Student: The target is 2-amino-4-hydroxy-6-hydroxymethyldihydropteridine pyrophosphokinase from a Magnetococcales bacterium.

Target sequence: MIAGGGRVLAVVWIGIGSNLDAPVRRCCQAVTTMARHPRINLLDVSSFYRTQPVGLGRQPWFVNAVVRIATPLPPLALLRVLQRLEFRSGRNRCRETKNGPRPLDLDLLLYEQRVLRHSLLHLPHPEIPHRRFVLEPLAEISPRLPHPVLGKTIDLLLKETDDTSRVEMIASRLGWCVTGLPRR

Starting minibinder: DPIEEMGELHGFTDEQKAVFKSLRNATKKVLELMKKLGYSEEERNKVRVKAKILSLYIFADFVEGR

Computed backbone of the complex, before any changes:
Amino acid sequence: MIAGGGRVLAVVWIGIGSNLDAPVRRCCQAVTTMARHPRINLLDVSSFYRTQPVGLGRQPWFVNAVVRIATPLPPLALLRVLQRLEFRSGRNRCRETKNGPRPLDLDLLLYEQRVLRHSLLHLPHPEIPHRRFVLEPLAEISPRLPHPVLGKTIDLLLKETDDTSRVEMIASRLGWCVTGLPRR
Amino acid sequence: DPIEEMGELHGFTDEQKAVFKSLRNATKKVLELMKKLGYSEEERNKVRVKAKILSLYIFADFVEGR
């Protein structure tokens, strides 16, 4: 938790994904919108990664990233903010098809070390250990973060995952190499 | 050099790669000066994050169009 100005801020990791027209720009816009939100302090943003879709082979590649933020919002309130951002980007869950275009996905991955099994929200996100497109960007910005249920660090989960999906870093090295800032 | 590798992956010109190299170098210089001026690690990190976001927008313009 980060204390600032007498408020208790929670550290949170959010997954970002898009495979619709201009997915890199859509992910950039999501990052910027979160950075400007009055209840969100953007702490870090991962590289953008390209993930080859599994299945029929004609579907667009996904662009994925993870952000680390600080927020005073509790988990369900934050979830509502993320859902509103998804909706404003043109996401319509009622009309989505399996493996169809996704204008923007925002996933709540971890909220501090909270473990929550609510009908609307699971924390930590249950897919973290199973999806390389989550683990790669998450390990980039927070390799030593312990998973609150499994007890392993994110870099160890990435090393151990049996997900063989192709995930390629496409846009990161340009901005990250200027300092020795520790990743969290 | 990761900028060279990314540039080859995406077919960037030497001028496009130079934009990213200039941003990397300018950011490094700014962070060094801020440290000498007594800025905290947290304050310098805000600059790193802004530089990352700028580089990602420039990348988006080069690969997806403005």
């Amino acid at each position: 938790m980060i204390a600032g100005g007498g408020r208790v801020l929670a550290v949170v990791w959010i997954g970002i994904g898009s495979n619709l027209d201009a997915p890199v720009r859509r992910c950039c816009q999501a990052v910027t919108t979160m950075a400007r939100h009055p209840r969100i302090n953007l702490l870090d943003v991962s590289s953008f990664y390209r993930t080859q879709p599994v299945g029929l082979g004609r579907q667009p590649w996904f662009v994925n990233a993870v952000v680390r933020i600080a927020t005073p919002l509790p988990p369900l309130a934050l979830l509502r903010v993320l859902q509103r951002l998804e909706f404003r980007s043109g996401r319509n869950r009622c009309r989505e098809t399996k493996n169809g275009p996704r204008p923007l996905d925002l996933d709540l991955l971890l909220y501090e070390q909270r473990v929550l099994r609510h009908s609307l929200l699971h924390l930590p996100h249950p897919e973290i250990p199973h999806r390389r497109f989550v683990l790669e960007p998450l390990a980039e910005i927070s390799p030593r973060l312990p998973h609150p249920v499994l007890g392993k660090t994110i870099d160890l989960l990435l090393k151990e995952t049996d997900d063989t999906s192709r995930v390629e870093m496409i846009a990161s090295r340009l901005g990250w190499c200027v300092t020795g800032l520790p990743r969290r | 050099d990761p900028i060279e590798e990314m540039g080859e992956l995406h077919g960037f010109t030497d001028e496009q790669k130079a934009v990213f190299k200039s941003l990397r170098n300018a950011t490094k210089k700014v962070l060094e000066l801020m440290k000498k001026l007594g800025y905290s690690e947290e304050e310098r990190n805000k600059v790193r994050v802004k530089a990352k976001i700028l580089s990602l927008y420039i990348f988006a313009d080069f690969v997806e169009g403005r």

Tutor: Nothing here has been made or assayed, so every structure and outcome is a prediction.

Student: The first trial puts asparagine in place of Lys52 and aspartate in place of Glu64, both in binder helix 3. Lys52 forms a salt bridge with the target's Asp44, while Glu64 hydrogen-bonds to the target backbone at Val24 and Arg25. What happens?

Tutor: The pair comes out far behind in the prediction, with no reliable placement on the target. Shorter side chains may not reach those partners, though either mutation could be responsible.

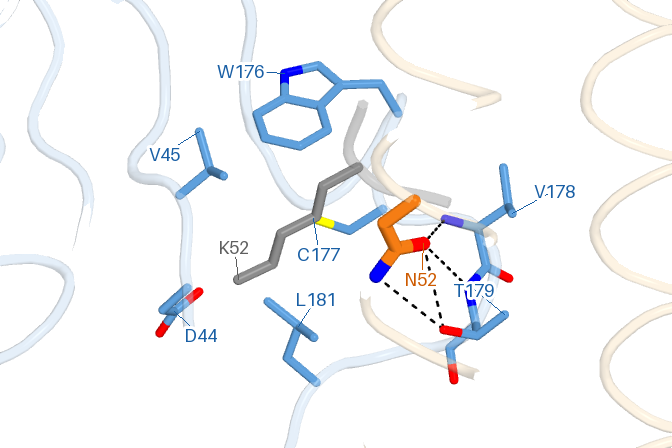
Asparagine in place of Lys52 near target Asp44 and Val45, with the old side chain gray, the new one orange and target residues blue. Dashes in these pictures mark polar contacts in a single prediction; the discussion ignores those that don't recur across predictions.

Student: What about glutamate in place of Ser55, which touches target Leu174, and arginine in place of Ala60, which meets target Val24 and Arg25?

Tutor: The predicted effect is strongly negative, and the binding arrangement becomes uncertain. Both small residues may occupy tight spaces, and Arg60 would bring positive charge toward Arg25.

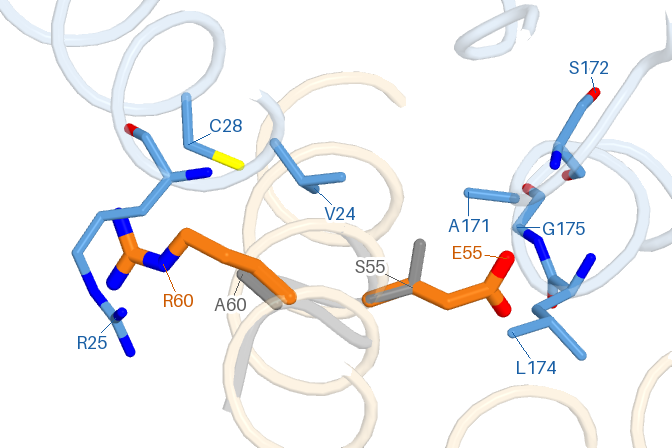
Glutamate in place of Ser55 and arginine in place of Ala60, overlaid on the earlier pose near target Val24, Arg25 and Leu174.

Student: Next comes isoleucine in place of His10, with tyrosine in place of Val63. His10, in helix 1, hydrogen-bonds to the backbone of target Ile170, and Val63 grazes target Val24.

Tutor: This is predicted to diminish binding. Tyr63 rests against Val24, but Ile10 only brushes Ile170. Its hydrocarbon side chain cannot make the hydrogen bond, which may explain the loss.

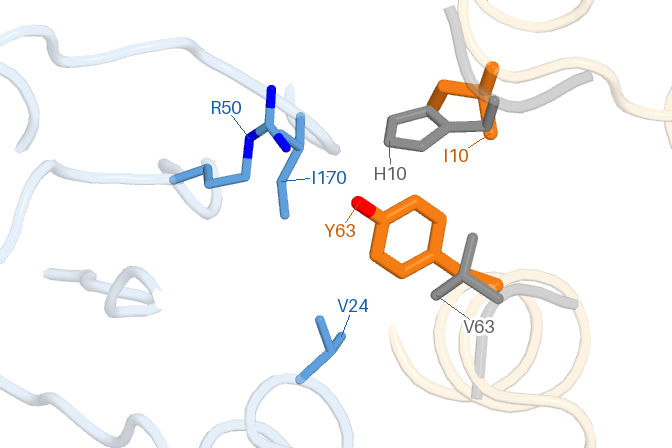
Isoleucine in place of His10 and tyrosine in place of Val63, with target Ile170 and Val24.

Student: And glutamine in place of Arg24, plus serine in place of Glu64? The binder's Arg24, in helix 2, lies against target Cys177 and Val178, and Glu64 holds the backbone of target Val24 and Arg25.

Tutor: They are predicted to destabilize the complex greatly. Gln24 keeps only Cys177, Ser64 reaches only Arg25, and His10 loses its hydrogen bond. Serine is probably too short to substitute for glutamate here.

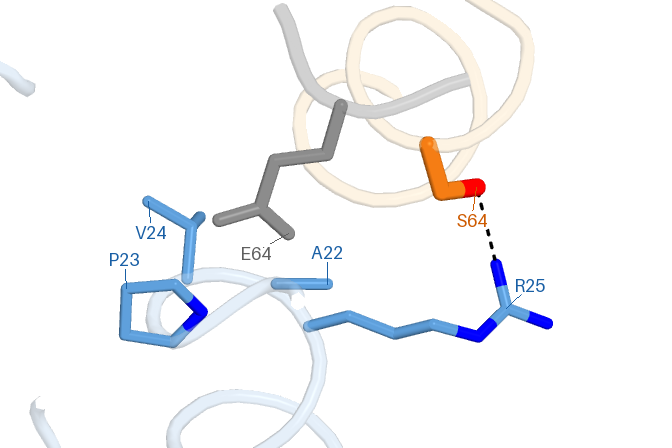
Serine in place of Glu64, beside target Ala22 through Arg25.

Student: Suppose we have methionine in place of Ile53, which touches target Val31, and isoleucine in place of Glu64, that same backbone partner.

Tutor: The design falls far behind in the prediction. Met53 extends to target Leu42 and Val45, while Ile64 touches Ala22 and Arg25 without hydrogen bonding. The added nonpolar contact apparently cannot make up for those bonds.

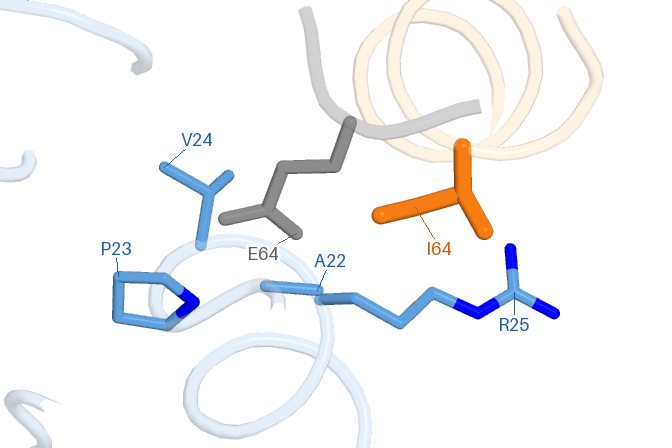
Isoleucine in place of Glu64, beside target Ala22 through Arg25.

Student: How about tryptophan in place of Phe20, which contacts target Leu174, and glutamine in place of Glu64, again at target Val24 and Arg25?

Tutor: The predicted effect is negative. Trp20 still meets Leu174, but Gln64 hardly reaches Arg25, and binder Tyr57 loses its hydrogen bond to target Thr32. Glutamine has glutamate's length, so charge may matter: backbone NH groups at the start of a helix, as here, suit a carboxylate.

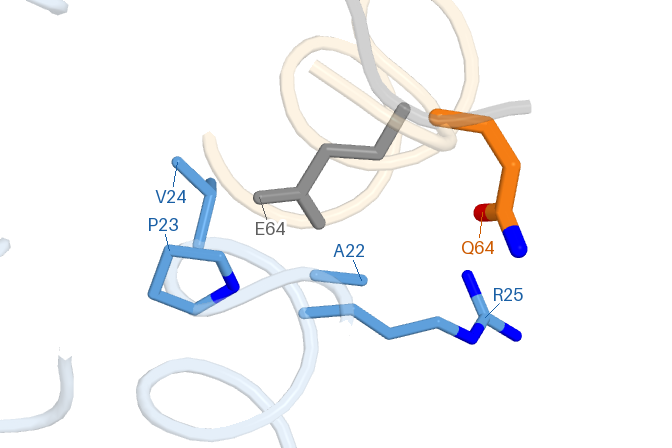
Glutamine in place of Glu64, beside target Ala22 through Arg25.

Student: Now take lysine in place of Leu9, which has no lasting target contact, and aspartate in place of Lys52, the partner of target Asp44.

Tutor: Together they are predicted to boost binding, and this design replaces the start as the incumbent. Lys9 forms a salt bridge with target Glu168 and hydrogen-bonds to the Met169 backbone. Asp52 sits near the like-charged Asp44, but touches target Arg173 and Trp176 and bonds to the Leu174 backbone. Either set of contacts could supply the gain, and the old salt bridge appears dispensable.

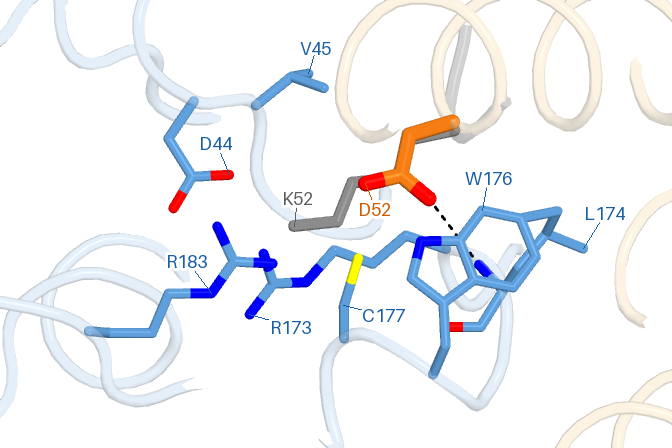
Aspartate in place of Lys52, with target Asp44, Arg173, Leu174 and Trp176.

Student: What of tryptophan in place of Arg48, now against target Trp176, and tryptophan in place of Ala60, against target Val24 and Arg25?

Tutor: The predicted effect is heavily negative, leaving no trustworthy model of the complex. As with arginine earlier, position 60 may lack room, although Trp48 could contribute.

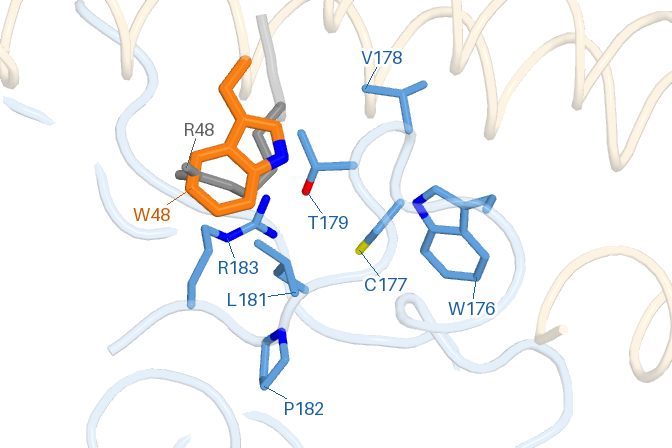
Tryptophan in place of Arg48, near target Trp176 through Arg183.

Student: Then there is valine in place of Ile53, which touches target Val31 and Leu42, and glutamine in place of Leu54, which has no regular partner.

Tutor: This comes out ahead in the prediction, and both mutations carry forward. Val53 only skims its neighbors and Gln54 stays off the target, so their contacts don't explain it. Asp52 gains a hydrogen bond to the backbone of target Gly175, perhaps through a subtle resettling.

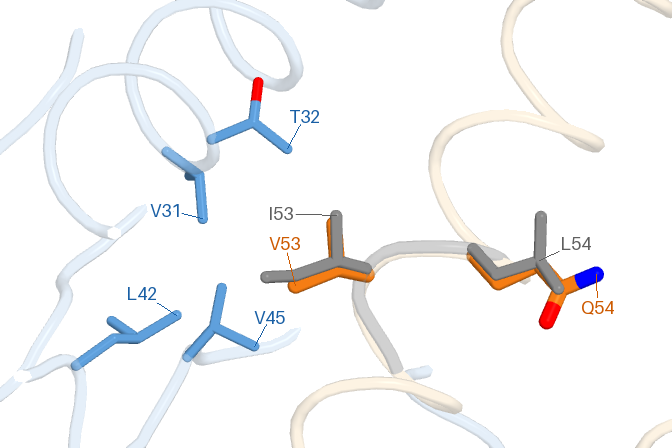
Valine in place of Ile53 and glutamine in place of Leu54, near target Val31, Thr32, Leu42 and Val45.

Student: And lysine in place of Arg44, with alanine in place of Val53? The binder's Arg44 has no persistent contact, and Val53 skims target Val31, Thr32, Leu42 and Val45.

Tutor: They are predicted to diminish binding sharply. Lys44 remains uninvolved, Ala53 just grazes Thr32, and several contacts elsewhere vanish. Alanine may be too small for this largely nonpolar patch.

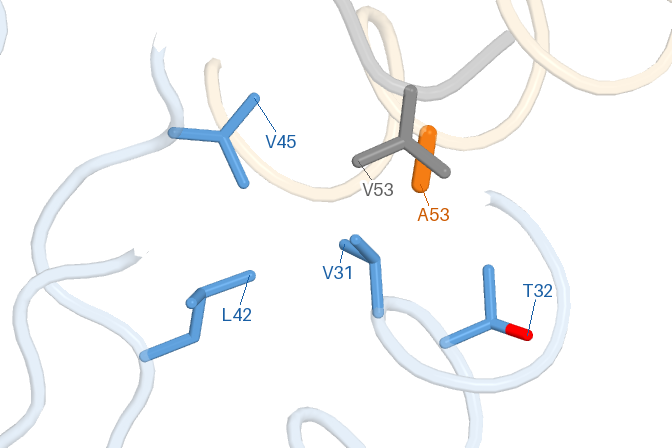
Alanine in place of Val53, with target Val31, Thr32, Leu42 and Val45.

Student: Consider arginine in place of Asp52 and leucine in place of Tyr57. Asp52 bonds to the target backbone at Leu174 and Gly175. Tyr57 lies along target Cys28 and Gln29 and hydrogen-bonds to Thr32.

Tutor: The pair is predicted to destabilize the complex severely, and the binder shifts. Arg52 forms a salt bridge with target Asp44 but gives up the backbone bonds, while Leu57 has no hydroxyl for Thr32. Those losses plausibly outweigh the charge pairing.

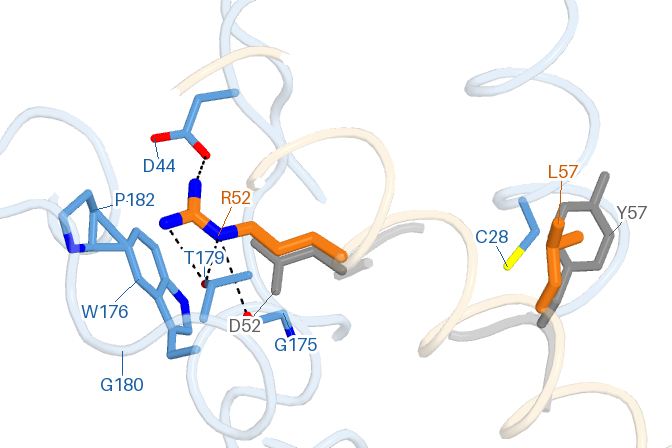
Arginine in place of Asp52 and leucine in place of Tyr57, with target Cys28, Asp44, Gly175 and Trp176.

Student: What does glutamate in place of Arg48 do alone? Arg48 now pairs with target Asp44, touches Gly175 and Leu181, and sits near the like-charged Arg173.

Tutor: The prediction is essentially level, so the incumbent stays. Glu48 merely brushes target Arg183. Losing attraction and repulsion together may cancel out, or the position may simply matter little.

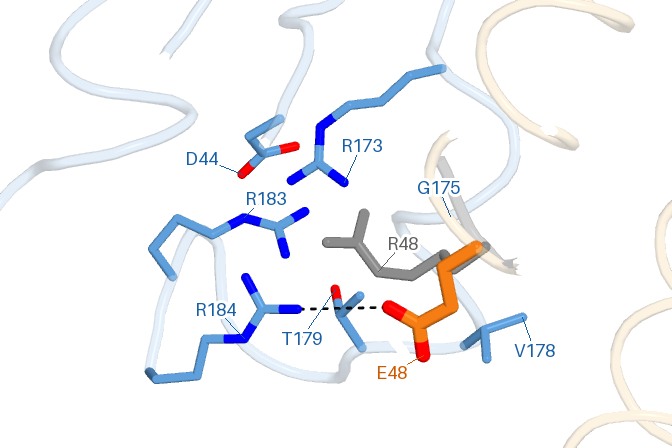
Glutamate in place of Arg48, with target Asp44, Arg173 and Arg183.

Student: How do valine in place of Ala51 and leucine in place of Arg66 fare? Ala51 has no stable contact at this stage, and the terminal Arg66 grazes target Arg25.

Tutor: They come out behind in the prediction. Val51 finds no partner and Leu66 still grazes Arg25, leaving the cause unclear, though binder Met6 loses touch with target Ala171.

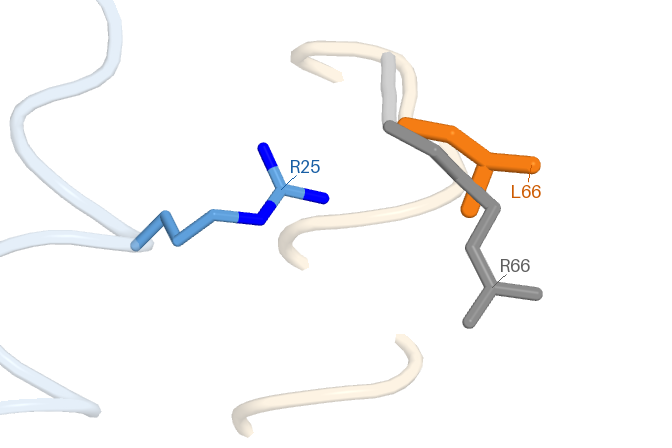
Leucine in place of Arg66, beside target Arg25.

Student: What about phenylalanine in place of Leu56, which rests against target Phe48 and Ala171?

Tutor: That single mutation is predicted to stabilize the complex, giving a new incumbent. Phe56 keeps both partners and adds target Val45, Ser46, Ser47, Ser172 and Arg173. The broad ring likely fills a space that leucine only partly occupies. Binder Arg24 also gains a hydrogen bond to the backbone of target Leu174.

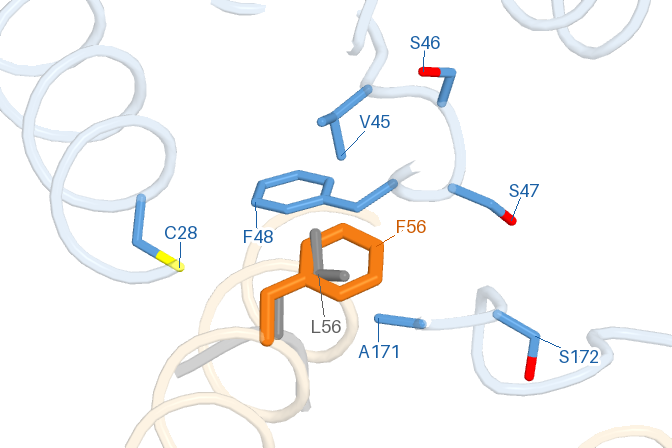
Phenylalanine in place of Leu56, among target Val45 through Phe48, Ala171 and Ser172.

Student: Next is glutamine in place of Val53, which touches target Val31, and isoleucine in place of Gly65, whose backbone hydrogen-bonds to target Arg25.

Tutor: The predicted effect is strongly negative, with no dependable docking position. Glutamine would bring a polar group to a greasy patch, and isoleucine may resist the loop shape that glycine allows.

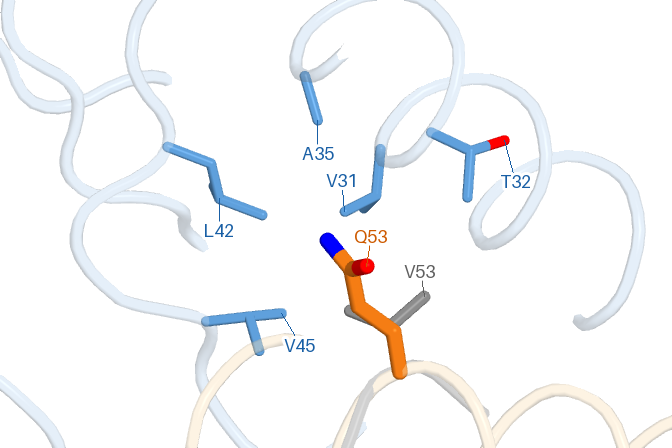
Glutamine in place of Val53, overlaid on the earlier pose near target Val31, Leu42 and Val45.

Student: And lysine in place of Arg24, which bonds to the backbone of target Leu174 and lies against Trp176?

Tutor: Predicted binding is about unchanged, and arginine stays. Lys24 keeps those interactions and also bonds to the target's Gly175 backbone, suggesting that either long, positive side chain serves.

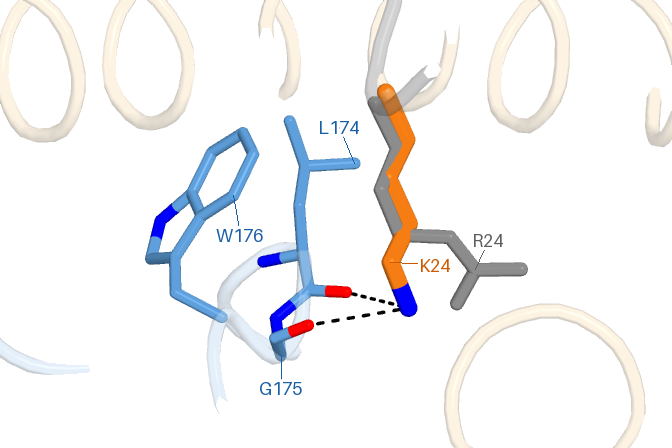
Lysine in place of Arg24, with target Leu174, Gly175 and Trp176.

Student: Take phenylalanine in place of Val49, which touches target Leu42 and Asp44, and isoleucine in place of Phe56, which fills the space by target Phe48.

Tutor: This lands far behind in the prediction, without a credible bound arrangement. Isoleucine probably underfills the ring's site, and Phe49 may crowd its neighbors.

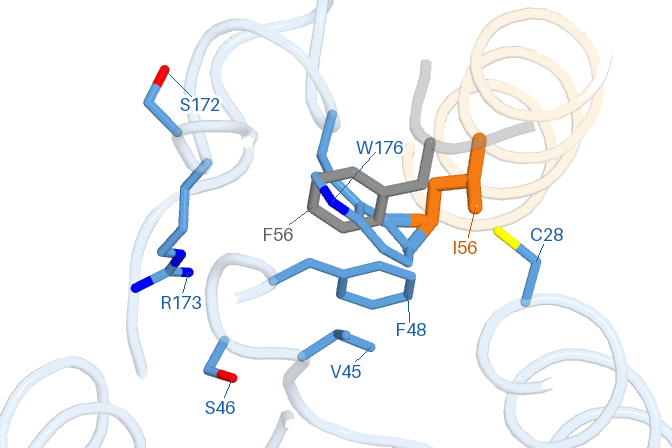
Isoleucine in place of Phe56, with target Val45, Phe48, Ser172 and Arg173.

Student: Which design is best overall?

Tutor: The one carrying Lys9, Asp52, Val53, Gln54 and Phe56. It comes out far ahead of the start in the prediction, with a confidently modelled interface.

Its sequence is: DPIEEMGEKHGFTDEQKAVFKSLRNATKKVLELMKKLGYSEEERNKVRVKADVQSFYIFADFVEGR

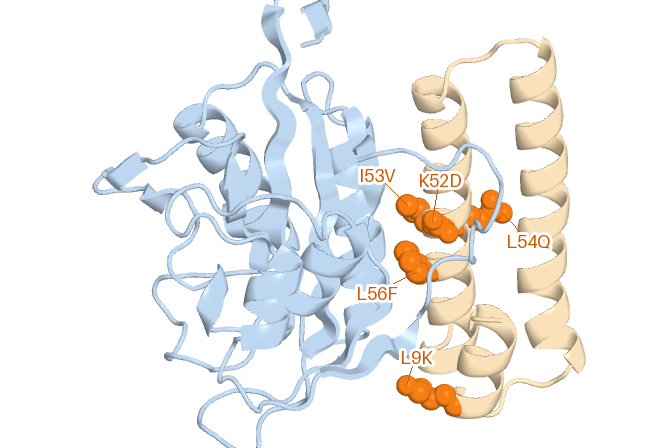
The final complex, target pale blue and binder pale orange, with side chains that differ from the start as orange spheres.

Student: So what does this target want from a binder?

Tutor: The predictions favor an interface centered on helix 3, with an aromatic ring at position 56 beside target Phe48, the only gain traced to a single mutation. Paired mutations suggest a modest nonpolar residue at 53, tyrosine at 57 for target Thr32, and small residues at 55 and 60.

They also favor hydrogen bonds to the target's backbone: Glu64 to Val24 and Arg25, His10 to Ile170, and Asp52 and a long positive residue at 24 to Leu174. Lysine at 9 complements target Glu168, while position 48 tolerates charge reversal.

They argue against replacing Glu64, adding bulk at 60, putting alanine or glutamine at 53, or trading backbone bonds for a salt bridge to target Asp44, though each warning rests on paired mutations.